A leucine in a loop of the target, an excisionase from Betaproteobacteria, sits where the heavy chain (HC) and light chain (LC) of an antibody Fv converge. All structures and binding outcomes here are computed, and none comes from an experiment.

Target sequence: MDHPVVWVKLEKYIELTGDSMDAVQARRKVGKWLDGNQCKIVDGRLWINLPAAQRWVEEWDASAPMLVSGAPPVKRRK

Starting design: VH: EVQLVQSGAEVKKPGDSLKISCKGSGYTFTRYTIGWVRQKPGKGLEWMGIIFPNSGFTRYSPSSLGQVSISVDKSISTAYLQWSSLKASDTAMYYCARTHDGFRGGGPILPFAYWGQGTLVTVSS VL: QSVLTQPPSVSAAPGQKVTISCSGSNSNIGNSFVSWYQQLPETAPKLLIYEDNKRPSGIPDRFSGSKSGTSATLGITGLQTGDEADYYCGTFDSSLQVGVFGTGTKVTVL

In silico complex, binder last:
């Protein structure tokens, strides 16, 4: 790794992005952001993975199709 | 339409290695997590782990961590579940499943909206 | 909390209502969305309810979900013989950072 700043404390992340502590914690509670991916606890403090948080924003797709439940697949044996 | 097609049933011995597959079609493979669910004979569903296909990030249940490996080959829209040394207790039906809405409302862990047909793995001495 | 607790079985006559409870904790049901799955005999599971109480298109409205505190409930009205299956709740556990399924409930139509 040739020196990108990857992890910053939550307070710095909020300052850099305009996100909020409450929004980050809400994402963690429901599993939208996973510890070890977008965030993690280090020495009792929450740290944010800036590239992963940005990837989450970039990959957001507001036009995703409506969920449709189909018949379950029949189990298959070789 | 979204489909997950799994590799065929396997009959193995303790100590064997094994890699089973799950091919996704009908959607953009890299936008949704793929998970694996184990169901031992006569038992309930057990969440094993997930992978984000684009980044390769994985999350395993405590019982699966260090016991199996989840991977993808994005070029053929395929996820894998792999053992280096099978045990008799690995005998189970294994399902792959895809989450509801990748990065929007459902999250990467659950719910599983689309399921493969299952791969029966039998490990006997 | 890697397991959510469900009754092992419930039963009722055709046309009746059954409910299935799913008991968890603050680190899972209390803070995260619940989904429900139907597993018909010899088939893969199928998503029945998501985000506590939403039905995917194609799921009839006689299936309903609700949540209170650390417990969730699946309701099935107008019970039909085709509803005989195992039913599982599922949610995210924030302390373990993994998904968890309930112990499963077998529904029998008398």
């Amino acid at each position: 790794m040739d020196h990108p700043v990857v992890w910053v404390k939550l307070e710095k992340y909020i300052e850099l992005t305009g996100d909020s502590m409450d929004a980050v914690q809400a994402r963690r509670k429901v599993g939208k952001w996973l510890d070890g991916n977008q965030c993690k606890i280090v020495d009792g403090r929450l740290w944010i993975n800036l590239p992963a948080a940005q990837r989450w924003v970039e990959e957001w797709d507001a036009s995703a199709p409506m969920l449709v439940s189909g018949a379950p697949p029949v189990k298959r044996r070789k | 339409e979204v489909q997950l097609v799994q590799s065929g049933a396997e009959v193995k011995k303790p100590g064997d290695s094994l890699k089973i597959s799950c091919k996704g079609s009908g959607y953009t493979f890299t936008r949704y997590t793929i998970g694996w669910v184990r169901q031992k004979p006569g038992k309930g569903l057990e969440w094993m782990g997930i992978i984000f296909p684009n980044s390769g990030f994985t999350r395993y249940s405590p019982s699966s961590l260090g016991q199996v490996s989840i991977s993808v080959d994005k070029s053929i829209s395929t996820a894998y579940l792999q053992w280096s040394s099978l045990k008799a207790s690995d005998t189970a039906m294994y399902y792959c499943a895809r989450t509801h809405d990748g990065f929007r409302g459902g999250g990467p862990i659950l719910p599983f909206a689309y399921w493969g047909q299952g791969t029966l793995v039998t490990v006997s001495s | 909390q890697s397991v959510l607790t469900q009754p092992p079985s419930v039963s009722a006559a055709p046309g009746q209502k059954v409910t299935i409870s799913c008991s968890g904790s603050n680190s899972n049901i209390g803070n995260s969305f619940v989904s429900w799955y139907q597993q018909l005999p010899e088939t893969a599971p199928k998503l029945l309810i998501y985000e506590d109480n939403k039905r995917p298109s194609g799921i009839p409205d006689r299936f309903s979900g609700s949540k209170s505190g650390t417990s969730a409930t699946l309701g099935i009205t107008g019970l039909q013989t085709g509803d005989e299956a195992d039913y599982y709740c599922g949610t995210f556990d924030s302390s373990l950072q993994v998904g968890v399924f309930g112990t499963g409930t077998k529904v029998t139509v008398l």

That leucine is Leu34. Binder residues carry HC or LC, and unprefixed residues belong to the target. Numbering runs sequentially along each chain. Each variant is built on and compared with the reference, the best design so far.

## Variant 1: HC R31I

HC Arg31, in CDR-H1, forms a salt bridge with target Asp61. Does HC R31I confer improved recognition?

Result: Yes, predicted recognition improves, and this becomes the reference. HC Ile31 rests against Glu59, suggesting that compact nonpolar contact serves better here than the charge pair.

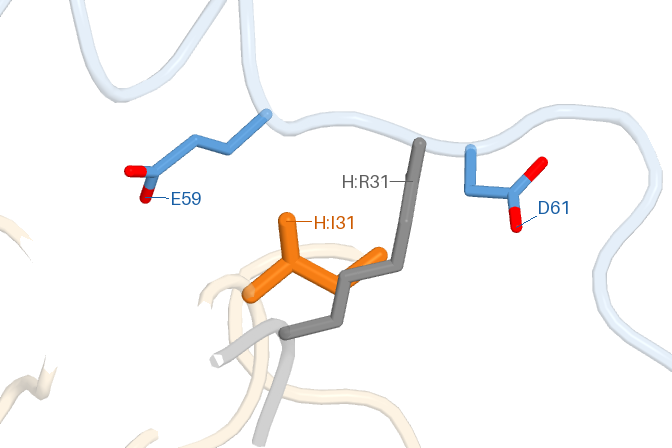
HC R31I with target Glu59 and Asp61, showing the old side chain in gray, the new in orange and target residues in blue. Only one of the repeated predictions is pictured each time, with dashes for its possible hydrogen bonds; the text goes by what most predictions agree on, which may be fewer bonds.

## Variant 2: HC F57S, LC S32D

HC Phe57, in CDR-H2, lies against target Gly36 and Asn37, while LC Ser32, in CDR-L1, hydrogen-bonds to the Lys29 backbone. What's the verdict on HC F57S with LC S32D?

Result: Very unfavorable, with much weaker predicted binding. No reliable bound arrangement emerges. Losing the ring or placing a carboxylate near backbone oxygen could be responsible.

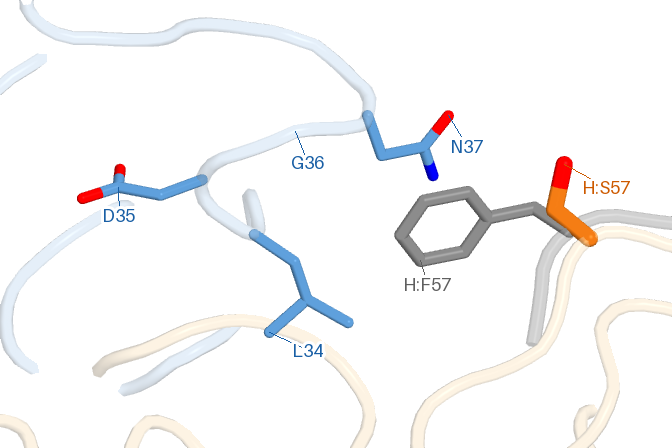
HC F57S, overlaid on the earlier pose, with target Leu34 through Asn37.

## Variant 3: HC Y32Q

HC Tyr32, in CDR-H1, makes no lasting target contact. With HC Y32Q, does the binder become less sticky?

Result: Yes, it is predicted to be less sticky. The glutamine grazes Ser63, the binder shifts, and contacts between HC Phe103 and Glu59 and between LC Phe33 and Val30 disappear. The ring may support neighboring binder loops.

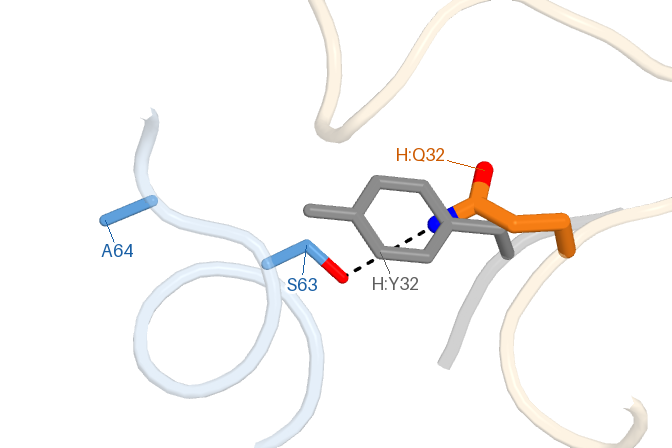
HC Y32Q with target Ser63 and Ala64.

## Variant 4: HC F57M

HC F57M replaces the ring covering target Gly36 and Asn37 with a flexible chain. Is this variant at least as good as the reference?

Result: No, its predicted binding falls short. Methionine retains only the Asn37 contact. A flat ring probably fits better over the backbone that glycine leaves exposed.

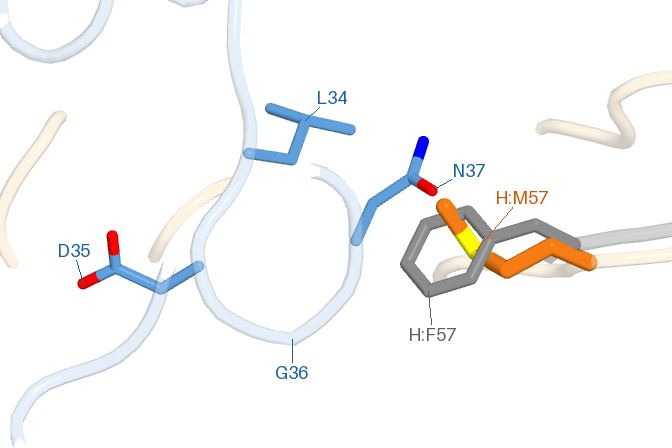
HC F57M with target Leu34 through Asn37.

## Variant 5: LC F33V, LC S57R

LC Phe33, in CDR-L1, contacts target Val30, and LC Ser57, in CDR-L2, brushes Gly70. Is LC F33V with LC S57R positive, negative or null for affinity?

Result: Null, by prediction, so the reference stays. The valine has no persistent contact, and LC Ser32 loses its bond to Lys29. The arginine meets Met66 and forms backbone hydrogen bonds with Leu67 and Ser69. Gains and losses may cancel.

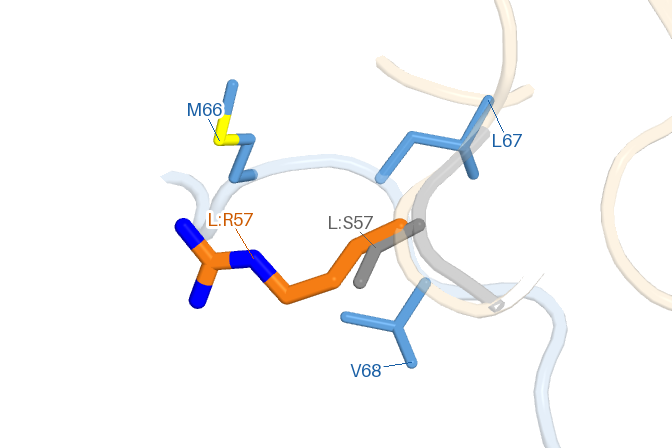
LC S57R with target Met66, Leu67 and Val68.

## Variant 6: LC F92T, LC S94D

In CDR-L3, LC Phe92 nestles against target Lys29, Val30, Gly31 and Leu34, while LC Ser94 just reaches Lys29. Do LC F92T and LC S94D improve recognition?

Result: No, predicted recognition worsens greatly, and the binder cannot be placed with confidence. Threonine seems too small to cover that patch, although the aspartate may also contribute.

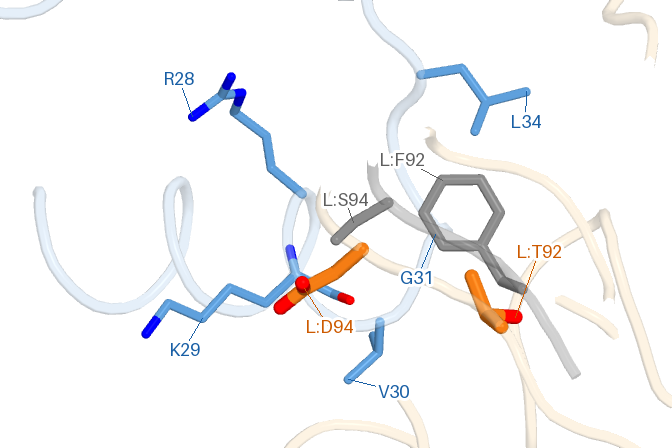
LC F92T and LC S94D with target Arg28 through Gly31 and Leu34.

## Variant 7: HC F57T

HC F57T puts a short, branched side chain where phenylalanine meets target Gly36 and Asn37. What's the binding verdict?

Result: Unfavorable, with weaker computed binding. Threonine only skims Asn37. HC Arg59 and LC Pro56 gain contacts, but HC Phe103 leaves Glu59 and HC Pro108 leaves Gly31. Again, the broad ring appears hard to replace.

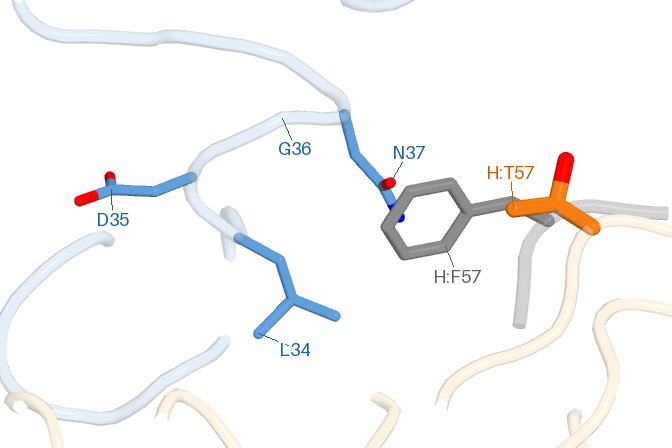
HC F57T with target Leu34 through Asn37.

## Variant 8: LC N31L

LC Asn31, in CDR-L1, lightly touches target Lys29 and Val30. Does LC N31L make the binder less sticky?

Result: Yes, far less sticky in the prediction, with no dependable pose. Such light contacts do not explain so large a loss. Perhaps the polar amide helps shape its own loop.

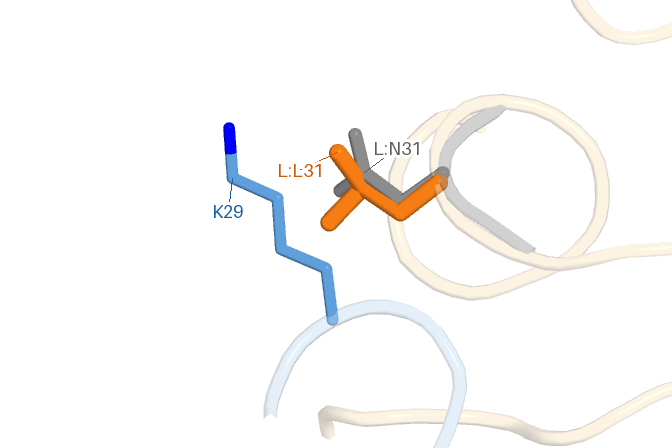
LC N31L, overlaid on the earlier pose, with target Lys29.

## Variant 9: HC D101S, HC F103G

In CDR-H3, HC Asp101 has no stable target partner, and HC Phe103 leans on Trp56 and Glu59. Does HC D101S with HC F103G meet the bar set by the reference?

Result: Yes, predicted binding surpasses it, and both substitutions carry forward. HC Ser101 hydrogen-bonds to Glu59, and HC Gly103 grazes Lys32 and Trp60. The HC Gly102 backbone bonds to Trp56 and HC Arg104 meets Ala64, though HC Pro108 leaves Gly31. Less negative charge near an acidic surface, greater loop freedom, or both may help.

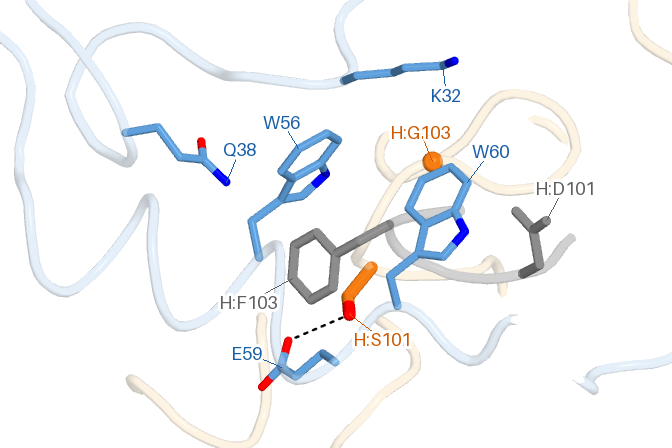
HC D101S and HC F103G with target Lys32, Gln38, Trp56, Glu59 and Trp60.

## Variant 10: HC Y32H

HC Tyr32 still lacks a consistent target contact. Does HC Y32H rate as positive, negative or null for affinity?

Result: Positive, by prediction, making this the reference. Histidine has no consistent contact either. HC Gly102 gains a backbone hydrogen bond with Asp61 and HC Pro108 regains Gly31, while hydrogen bonds from CDR-H3 to Glu59 and Trp56, and from HC Arg104 to Asp61, disappear. The effect seems indirect: a smaller ring may let the loops settle while giving support that glutamine cannot.

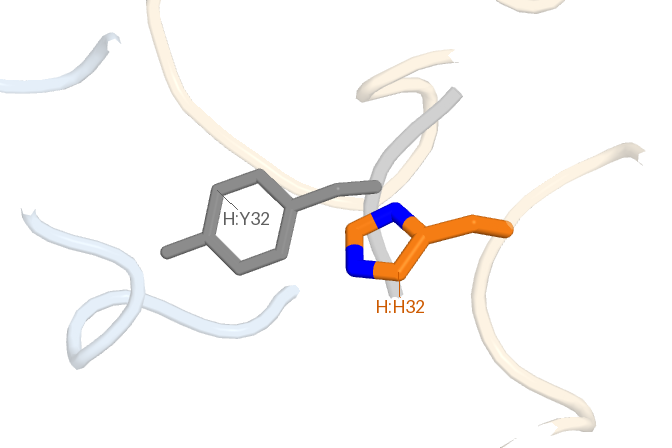
HC Y32H, with no target residue near enough to draw.

## Variant 11: HC F52N

HC Phe52, in CDR-H2, presses against target Leu34. Does HC F52N improve recognition?

Result: No, modelled recognition is far worse. The asparagine hydrogen-bonds to Glu59, and HC Phe57 picks up contact with Leu34. Apparently neither replaces the lost hydrophobic cover over that leucine.

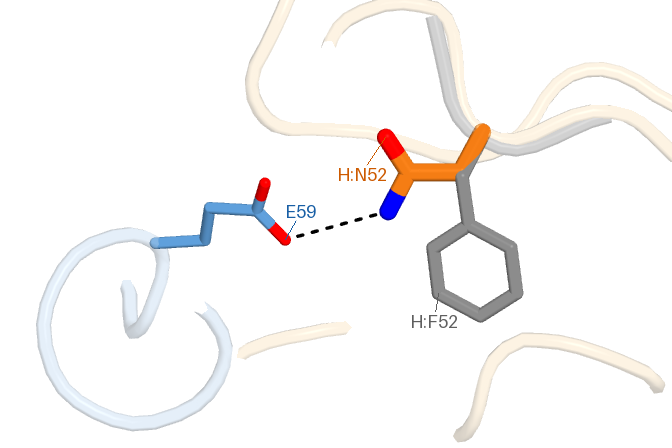
HC F52N with target Glu59, the old binder overlaid on the new pose.

## Variant 12: HC G106K

HC Gly106, in CDR-H3, makes glancing contact with target Lys32. What's the verdict on HC G106K?

Result: Unfavorable, with weaker binding expected. The lysine reaches Leu67, but the backbone bond between HC Gly102 and Asp61 is lost. Glycine may permit a loop shape that side chains disturb.

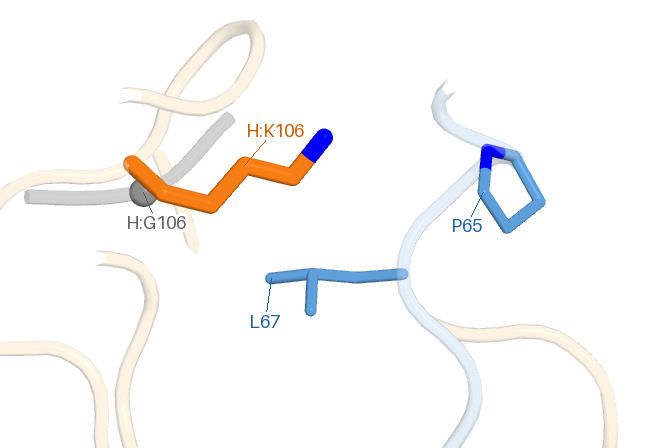
HC G106K with target Pro65 and Leu67, the old binder overlaid on the new pose.

## Variant 13: HC G106N, LC S32I

HC Gly106 brushes target Lys32, and LC Ser32 hydrogen-bonds to the Lys29 backbone. With HC G106N and LC S32I, is the binder less sticky?

Result: Yes, predicted stickiness drops. The asparagine still only brushes Lys32, while the isoleucine trades the hydrogen bond for contact with Val30. The binder shifts, LC Phe33 loses Val30, and HC Gly102 loses Asp61. Either substitution could be the cause.

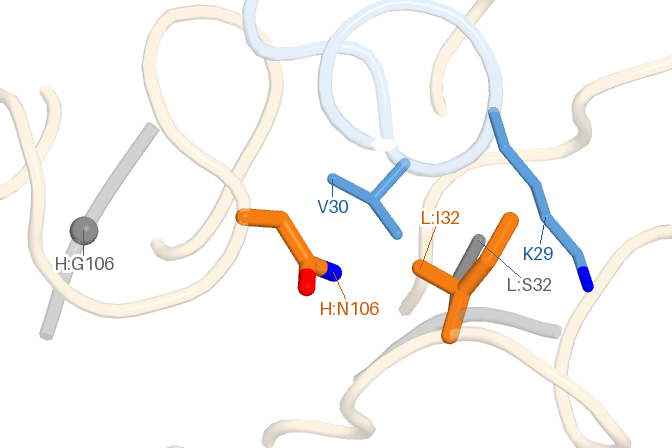
LC S32I and HC G106N with target Lys29 and Val30, the old binder overlaid on the new pose.

## Variant 14: HC R104K

HC Arg104, in CDR-H3, only skims target Trp60. Does HC R104K at least equal the reference?

Result: Yes, predicted binding roughly matches, but the substitution is not carried forward. Lysine grazes Trp60, Pro65 and Leu67, and LC Ser57 gains backbone bonds with Leu67 and Ser69. This lightly engaged position seems to accept either long, positive side chain.

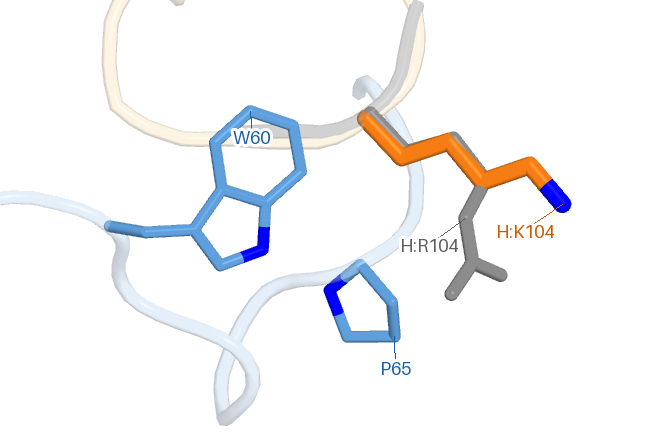
HC R104K with target Trp60 and Pro65, the old binder overlaid on the new pose.

## Variant 15: HC P108L

HC Pro108, in CDR-H3, fits against target Gly31, Lys32 and Leu34. Is HC P108L positive, negative or null for affinity?

Result: Strongly negative, by prediction. Leucine keeps only Lys32, and HC Gly102 loses its bond with Asp61, although HC Phe52 gains Asn37. Proline probably supplies both a compact fit and a rigid backbone.

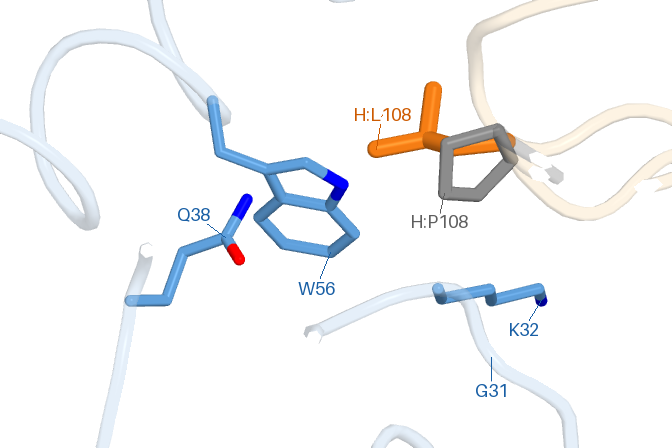
HC P108L with target Gly31, Lys32, Gln38 and Trp56, the old binder overlaid on the new pose.

## What the target wants

The best design is variant 10, carrying HC R31I, Y32H, D101S and F103G. Its predicted binding is far better than the starting design's, and its interface is modelled with moderate confidence.

Final design: VH: EVQLVQSGAEVKKPGDSLKISCKGSGYTFTIHTIGWVRQKPGKGLEWMGIIFPNSGFTRYSPSSLGQVSISVDKSISTAYLQWSSLKASDTAMYYCARTHSGGRGGGPILPFAYWGQGTLVTVSS VL: QSVLTQPPSVSAAPGQKVTISCSGSNSNIGNSFVSWYQQLPETAPKLLIYEDNKRPSGIPDRFSGSKSGTSATLGITGLQTGDEADYYCGTFDSSLQVGVFGTGTKVTVL

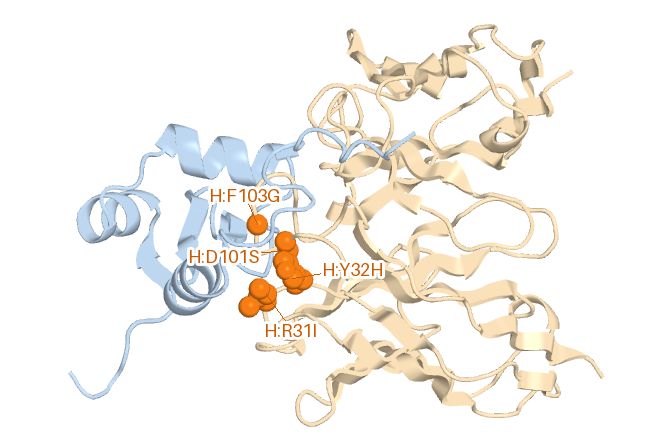
The final complex, with the target pale blue, the binder pale orange and side chains that differ from the start as orange spheres.

The predictions favor hydrophobic cover around target Leu34, supplied by HC Phe52, HC Pro108, HC Ile109 and LC Phe92, with the ring of HC Phe57 over Gly36 and Asn37. Polar side chains border this core: LC Ser32 bonds to the Lys29 backbone, HC Arg59 and LC Gln97 to the Asp35 backbone, and HC Asn54 to Glu59.

Toward acidic Glu59 and Asp61, they favor nonpolar HC Ile31 and the small, uncharged pair HC Ser101 and HC Gly103. Residues with little direct contact also count, including the ring of HC His32, the amide of LC Asn31 and flexible HC Gly106.

For predicted affinity, avoid trading the core rings for small polar or flexible side chains, replacing HC Pro108 or LC Asn31 with leucine, or enlarging HC Gly106. In these variants, a new hydrogen bond at the edge does not make up for lost packing on the Leu34 loop.